User: The target is the DUF3140 domain-containing protein from Streptomycetaceae.

Target sequence: MTDTPDGISVLELDALWEEFHQVVNMTSMELGAWLGALPDGTDTGEGERVLAILHKRRADLTGEDISTMYAVVDQVEADPDGTDPDIRRGELMALGHDPTKTA

Starting minibinder: SLREEIARRTTLVSASVEETLDPERGKARYDYTFYLRYRGEIVRIPVTLIRPARPVPSPAFEAGDFKRGLKVALTMLIERVIAAQ

Predicted complex (target, then binder):
Amino acid sequence: MTDTPDGISVLELDALWEEFHQVVNMTSMELGAWLGALPDGTDTGEGERVLAILHKRRADLTGEDISTMYAVVDQVEADPDGTDPDIRRGELMALGHDPTKTA
Amino acid sequence: SLREEIARRTTLVSASVEETLDPERGKARYDYTFYLRYRGEIVRIPVTLIRPARPVPSPAFEAGDFKRGLKVALTMLIERVIAAQ
Repeated sequence: MTDTPDGISVLELDALWEEFHQVVNMTSMELGAWLGALPDGTDTGEGERVLAILHKRRADLTGEDISTMYAVVDQVEADPDGTDPDIRRGELMALGHDPTKTA
Repeated sequence: SLREEIARRTTLVSASVEETLDPERGKARYDYTFYLRYRGEIVRIPVTLIRPARPVPSPAFEAGDFKRGLKVALTMLIERVIAAQ
């Protein structure tokens, strides 16, 4: 396989792809259900993009998908002080990450 | 596995990074140099990551980039060790 979109190397994409799937620990069904239960008017666009990526093979990823995966891993990696843990959990679940699941 | 055994026997000695911004493409280039120790020898492994630029820097984001770069470096070392078998 040649280099990937956006000039990212195969090794970088492999590492990102693996990290993304470790971070996104909710199934497509769980994530879809969570997004569908959110109040009307909630911006679920990032979660919907995650759902789309979960249905793709690595070979089919686009530059936009790579940007989404980086945004998700960044947001999960962030450790904002002072955020209510229940609010933080809900925000992470909207990206496909439930911090209460064991590794 | 052989890969897991090599990884287990590898330690990080030091690393450095240089960041280059590409505003036309909205990207940030990170040129890492990792020094890893394997079986008593230090191996220098350069790693380039090219990722979307962030609007706001954060130590947590930098740690994430570093871990990802280190994973790439470890993969490169493992492949070298296997190829030398």

Advisor: All structures and binding outcomes here are computed predictions, not experimental measurements.

User: What does F61L do in the binder's second helix?

Advisor: It is predicted to be helpful, and this candidate becomes the reference, the design that further replacements are made on and compared with. F61 rests against the target's D74, while leucine keeps that contact and also reaches E77. The smaller, branched side chain may fit this stretch of target helix better than a flat ring.

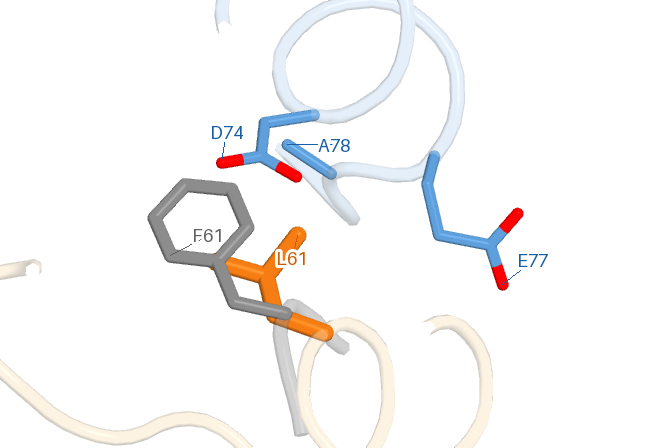
F61L beside target D74, E77 and A78, with the old side chain gray, the new one orange and target residues blue. These views use one predicted model apiece and draw its polar contacts as dashes; a bond that most other predictions lack is treated as absent in the text.

User: What about R51Y, in the binder's third strand?

Advisor: This candidate ranks far lower. R51 lies against the target's Y70 and forms a salt bridge with its D74, but with tyrosine the binder cannot be placed reliably. Tyrosine has no positive charge, so losing the bridge is a likely cause.

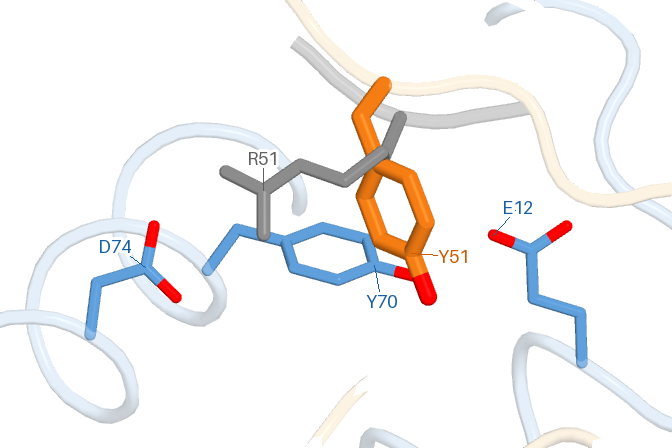
R51Y overlaid on the reference pose, with target E12, Y70 and D74.

User: How does E4A+K27L+E62L fare?

Advisor: It is a poorer predicted binder and is set aside. K27, in the binder's second strand, forms a salt bridge with the target's D6, which leucine only grazes. Binder positions 4 and 62, both in helices, make no lasting target contact before or after. That suggests the lost bridge matters, though the three replacements are not separated.

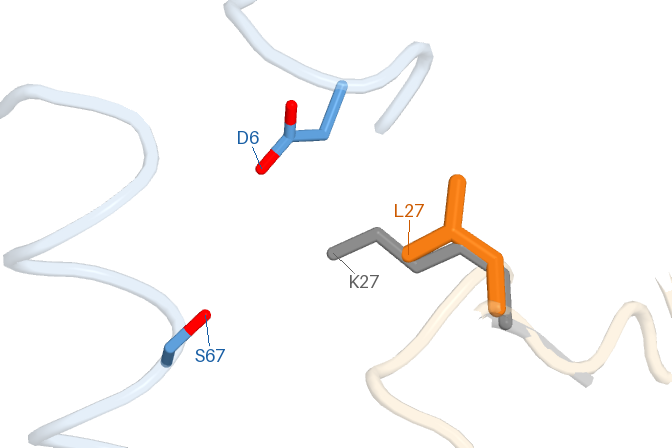
K27L with target D6 and S67.

User: And R51W?

Advisor: It is expected to hurt greatly, leaving no dependable model of the complex. Tryptophan could in principle cover the target's Y70 as arginine does, but it cannot reproduce the charge pairing with D74. A broad aromatic surface seems insufficient here.

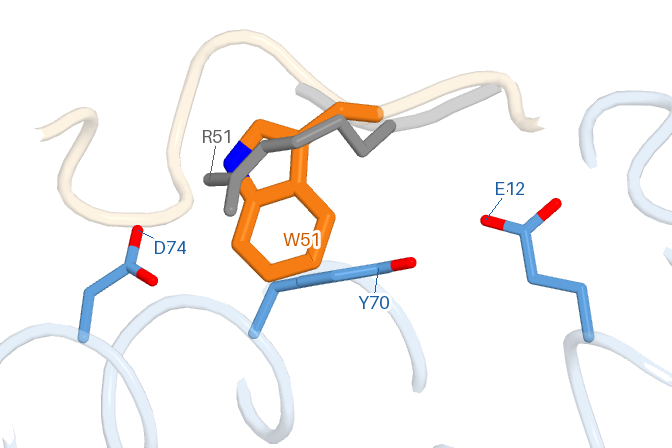
R51W superimposed on the reference pose, near target E12, Y70 and D74.

User: What happens with K27R+A60I+K71E?

Advisor: The combination is predicted to be very harmful. In the reference, binder K27 and K71 pair with target D6 and E18, and binder A60 brushes target E77. The candidate's placement is too uncertain to give new contacts. Glutamate at 71 may repel E18, but the other replacements could contribute.

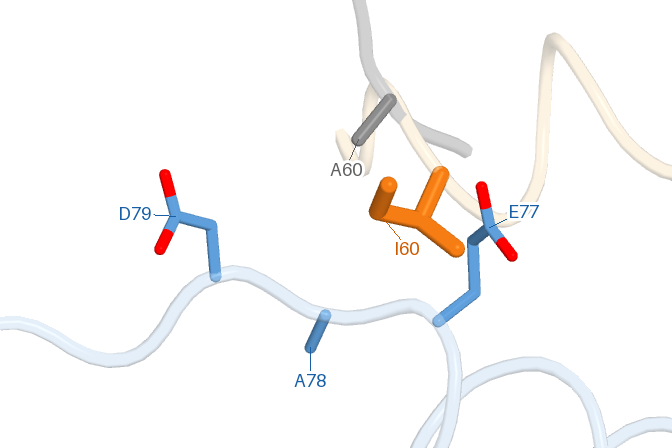
A60I laid over the reference pose, with target E77, A78 and D79.

User: How about I50W+P52M+A60K?

Advisor: It ranks far below the reference, with no trustworthy binding arrangement. The binder's I50 makes a backbone hydrogen bond to target E12, and its P52 nestles against target S67 and Y70, whereas its A60 hardly meets the target. Adding bulk and removing proline's rigid ring may disturb how the strand sits, although no single replacement can be blamed.

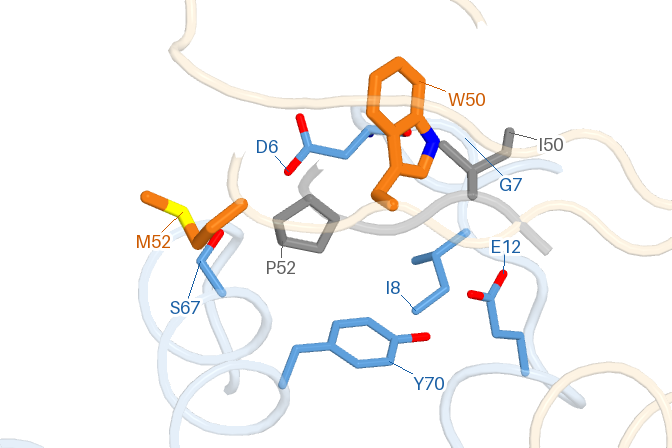
I50W and P52M with target D6, G7, I8, E12, S67 and Y70.

User: What does E41R+A60K+K67R do?

Advisor: It is predicted to stabilize the complex, and these replacements join F61L in the new reference. Where alanine only skimmed the target's E77, K60 lies along it, hydrogen-bonds to its backbone and forms a salt bridge with target D79. Binder R67 gains a bridge to E77, where lysine had no steady contact. Position 41 remains uninvolved at the interface.

Long, positive side chains plausibly suit this acidic patch, though the gain belongs to the set. A60K also appears in the previous candidate, so its company evidently matters.

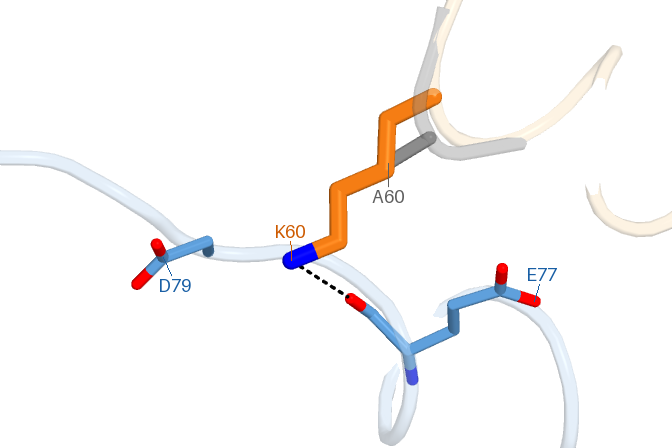
A60K with target E77 and D79.

User: What is the effect of K71A, in the binder's second helix?

Advisor: It is predicted to be harmless, ranking about level with the reference, which keeps K71. Lysine's salt bridge to the target's E18 disappears, and alanine makes no lasting contact in its place. The bridge seems to add little, as is common when water competes for the charges.

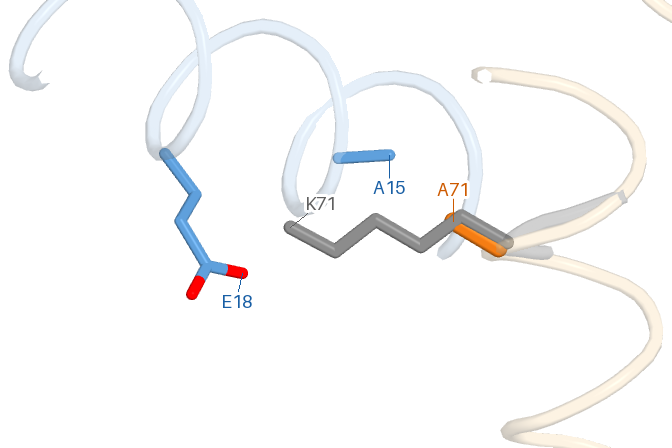
K71A with target A15 and E18.

User: And L49H+P52K+R54Y?

Advisor: This is a much poorer predicted binder, with no well-defined position on the target. In the reference, binder L49 touches target E12, binder P52 meets target S67 and Y70, and the binder's loop residue R54 pairs with target D74. The replacements make nonpolar strand positions polar and remove a positive charge from the loop, any of which could be costly.

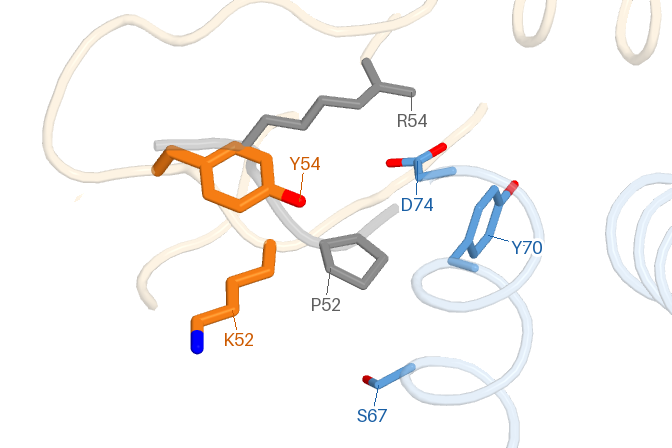
P52K and R54Y overlaid on the reference pose, with target S67, Y70 and D74.

User: How does K60H+G64H+V72F compare?

Advisor: It is predicted to destabilize the complex severely, and its contacts cannot be read with confidence. Histidine is shorter than lysine and mostly neutral, so it probably loses K60's bridge to target D79. Binder G64 lies just within reach of target E77, and binder V72 sits against target L11, so rings at those positions may also crowd the interface.

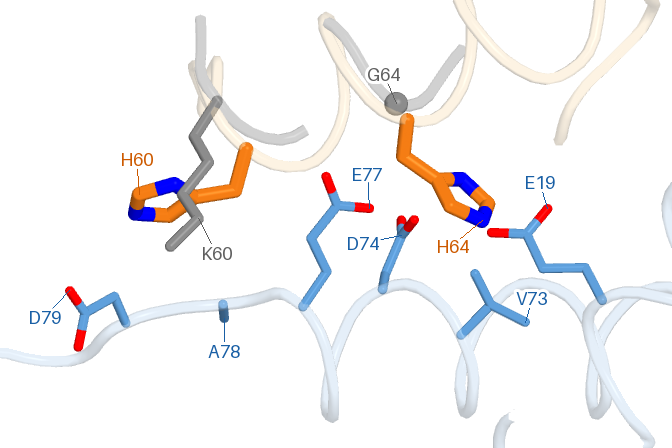
K60H and G64H placed on the reference pose, with target E19, V73, D74, E77, A78 and D79.

User: What about reversing a binder charge with R51E?

Advisor: The candidate ranks far lower, and no reliable complex emerges. Glutamate puts a negative charge where arginine paired with the target's D74 and leaned on its Y70. Attraction probably turns into repulsion.

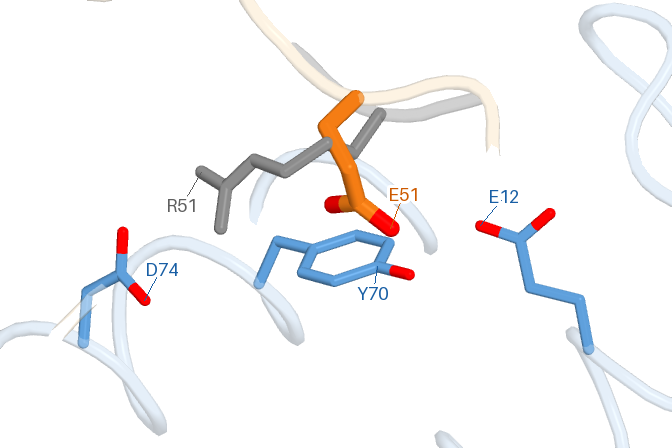
R51E superimposed on the reference pose, with target E12, Y70 and D74.

User: What does R68V do in the binder's second helix?

Advisor: It is expected to hurt, so R68 stays. Arginine bridges to the target's E19 and contacts its Y70, whereas valine settles against target A15, L16 and E19.

Other contacts shift too. Binder P52 gains target I66, and binder R67 gains contact and a salt bridge with E19. Meanwhile, binder K60 and L61 lose their hold on target E77, including the backbone hydrogen bond. The new contacts apparently do not repay those losses.

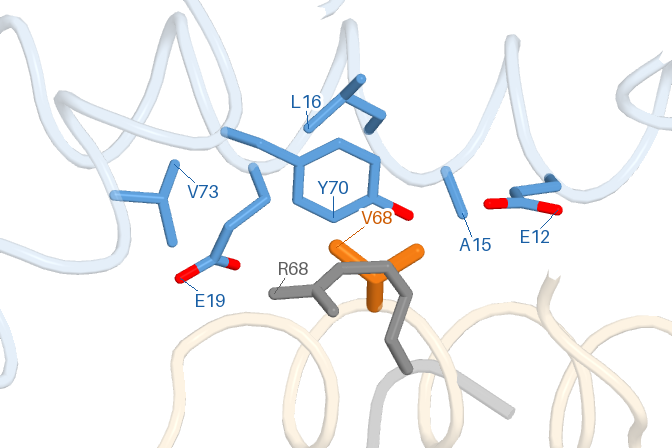
R68V among target E12, A15, L16, E19, Y70 and V73.

User: And V72L, a turn further along that helix?

Advisor: It is predicted to be very harmful. Valine contacts the target's L11, and leucine retains that contact while adding target E12. The contacts alone do not explain so large a drop, though the site may have little room for a longer side chain.

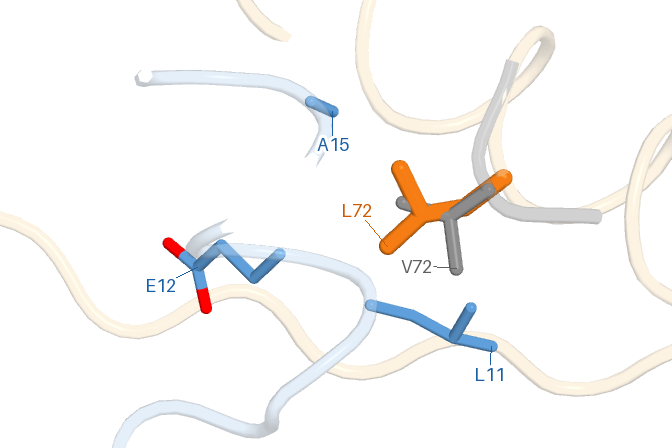
V72L with target L11, E12 and A15.

User: How does K27R+R51N+R68I fare?

Advisor: It is a far poorer predicted binder, and where it would sit is unclear. K27R preserves the charge facing target D6, but asparagine and isoleucine cannot make the arginines' bridges to target D74 and E19. The result agrees with the single replacements at binder positions 51 and 68, and says little about K27R itself.

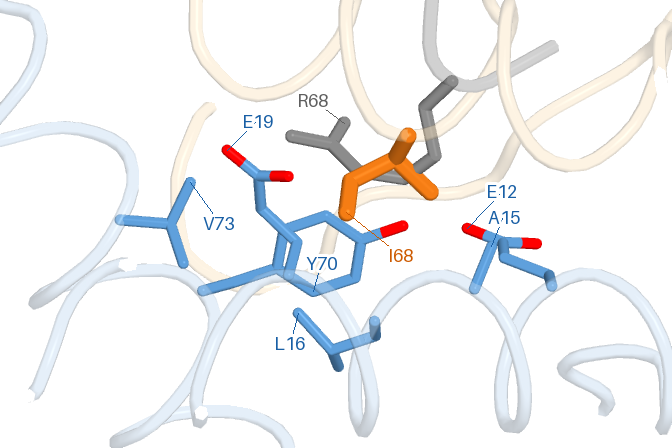
R68I with target E12, A15, L16, E19, Y70 and V73.

User: What happens with G64R+R67Y+K71N?

Advisor: This set is expected to hurt badly and yields no convincing placement. It removes the charges that binder R67 and K71 offer to target E77 and E18, and adds a long side chain where glycine only just approached E77. Since K71A is tolerated, positions 64 and 67 are the likelier causes, but neither is isolated.

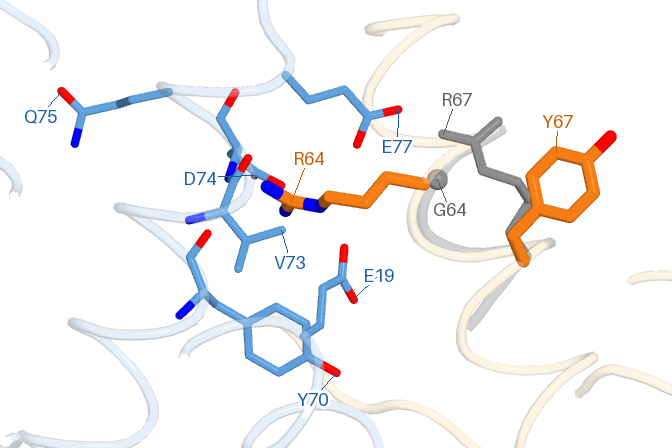
G64R and R67Y laid over the reference pose, with target E19, Y70, V73, D74, Q75 and E77.

User: What about R51M?

Advisor: It ranks much lower, with the binding geometry unresolved. Methionine resembles arginine's flexible stem and might still lie against the target's Y70, but it has no charged tip for D74. As with tyrosine, tryptophan and glutamate, the missing positive group is the simplest explanation.

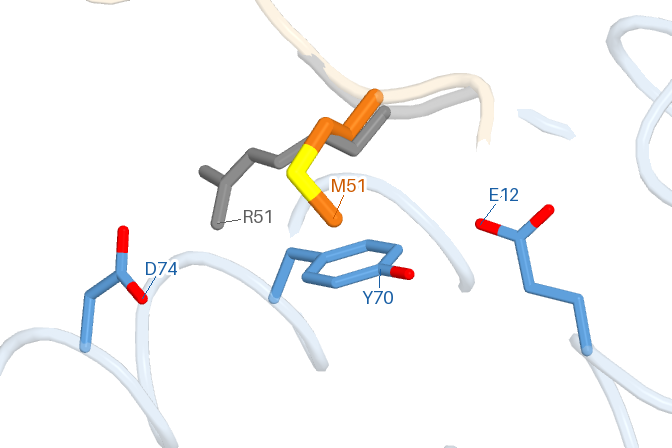
R51M overlaid on the reference pose, beside target E12, Y70 and D74.

User: And R68K?

Advisor: It is predicted to destabilize the complex greatly. The binder adopts a different pose, with lysine pairing with target E77 in place of arginine's contacts with target E19 and Y70. Charge alone seems insufficient. Both lysine and valine lack arginine's reach and flat, hydrogen-bonding tip, which may be what this site needs.

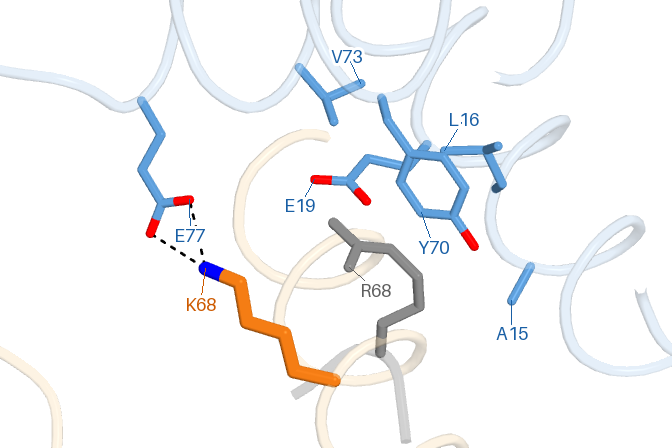
R68K with target A15, L16, E19, Y70, V73 and E77.

User: What does I50K+R51I+G64Y do?

Advisor: It is predicted to be highly harmful, and the model gives no credible arrangement. Isoleucine at 51 cannot bridge to target D74, which could be explanation enough. Binder I50 bonds to target E12 through backbone, so the effect of lysine is hard to judge, while tyrosine at 64 may crowd target E77.

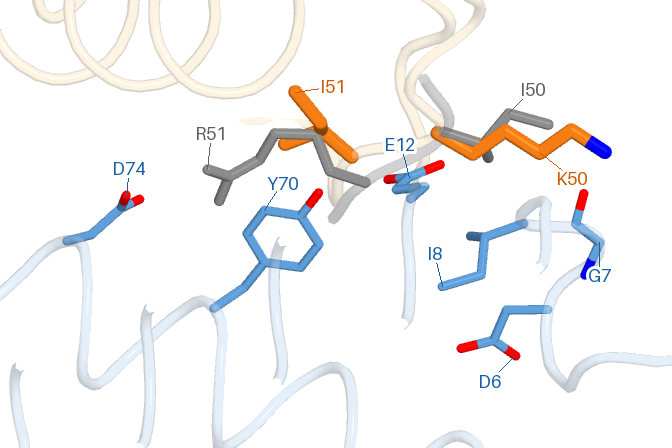
I50K and R51I superimposed on the reference pose, with target D6, G7, I8, E12, Y70 and D74.

User: Which design is best overall, and what does this target want from a binder?

Advisor: The best carries E41R+A60K+F61L+K67R. It ranks far higher than the starting design, and its interface is predicted with confidence.

Final sequence: SLREEIARRTTLVSASVEETLDPERGKARYDYTFYLRYRGRIVRIPVTLIRPARPVPSPKLEAGDFRRGLKVALTMLIERVIAAQ

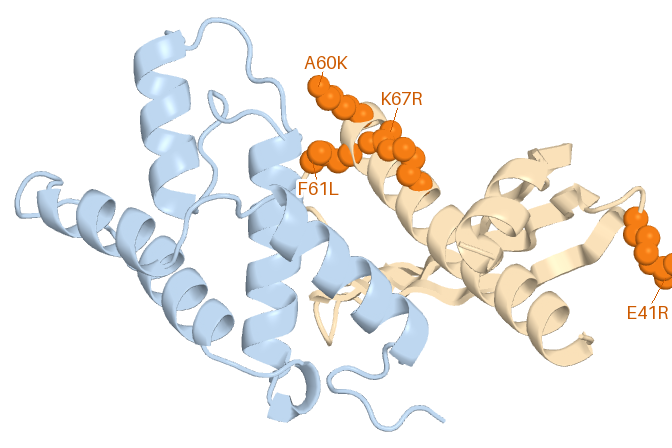
The whole final complex, with the target pale blue, the binder pale orange and side chains that differ from the start as orange spheres.

The predictions favor well-placed positive charges against this acidic target. The clearest preferences are arginine at binder positions 51 and 68, which both contact target Y70 and bridge to D74 and E19 respectively. Leucine is preferred over phenylalanine at 61, and valine over leucine at 72, which shares target L11 with binder M76.

Combined replacements give more tentative support to binder K60 and R67 facing target D79 and E77, and to binder K27 and R54 facing target D6 and D74. They also suggest keeping the binder's strand residues L49, I50 and P52, and leaving its position 64 small. The bridge from binder K71 appears dispensable.

The predictions argue against aromatic, nonpolar or acidic replacements at 51, valine or even lysine at 68, and extra bulk at 72. They favor preserving both arginines and the compact nonpolar contacts, while offering long, positive side chains to the target's E77 and D79.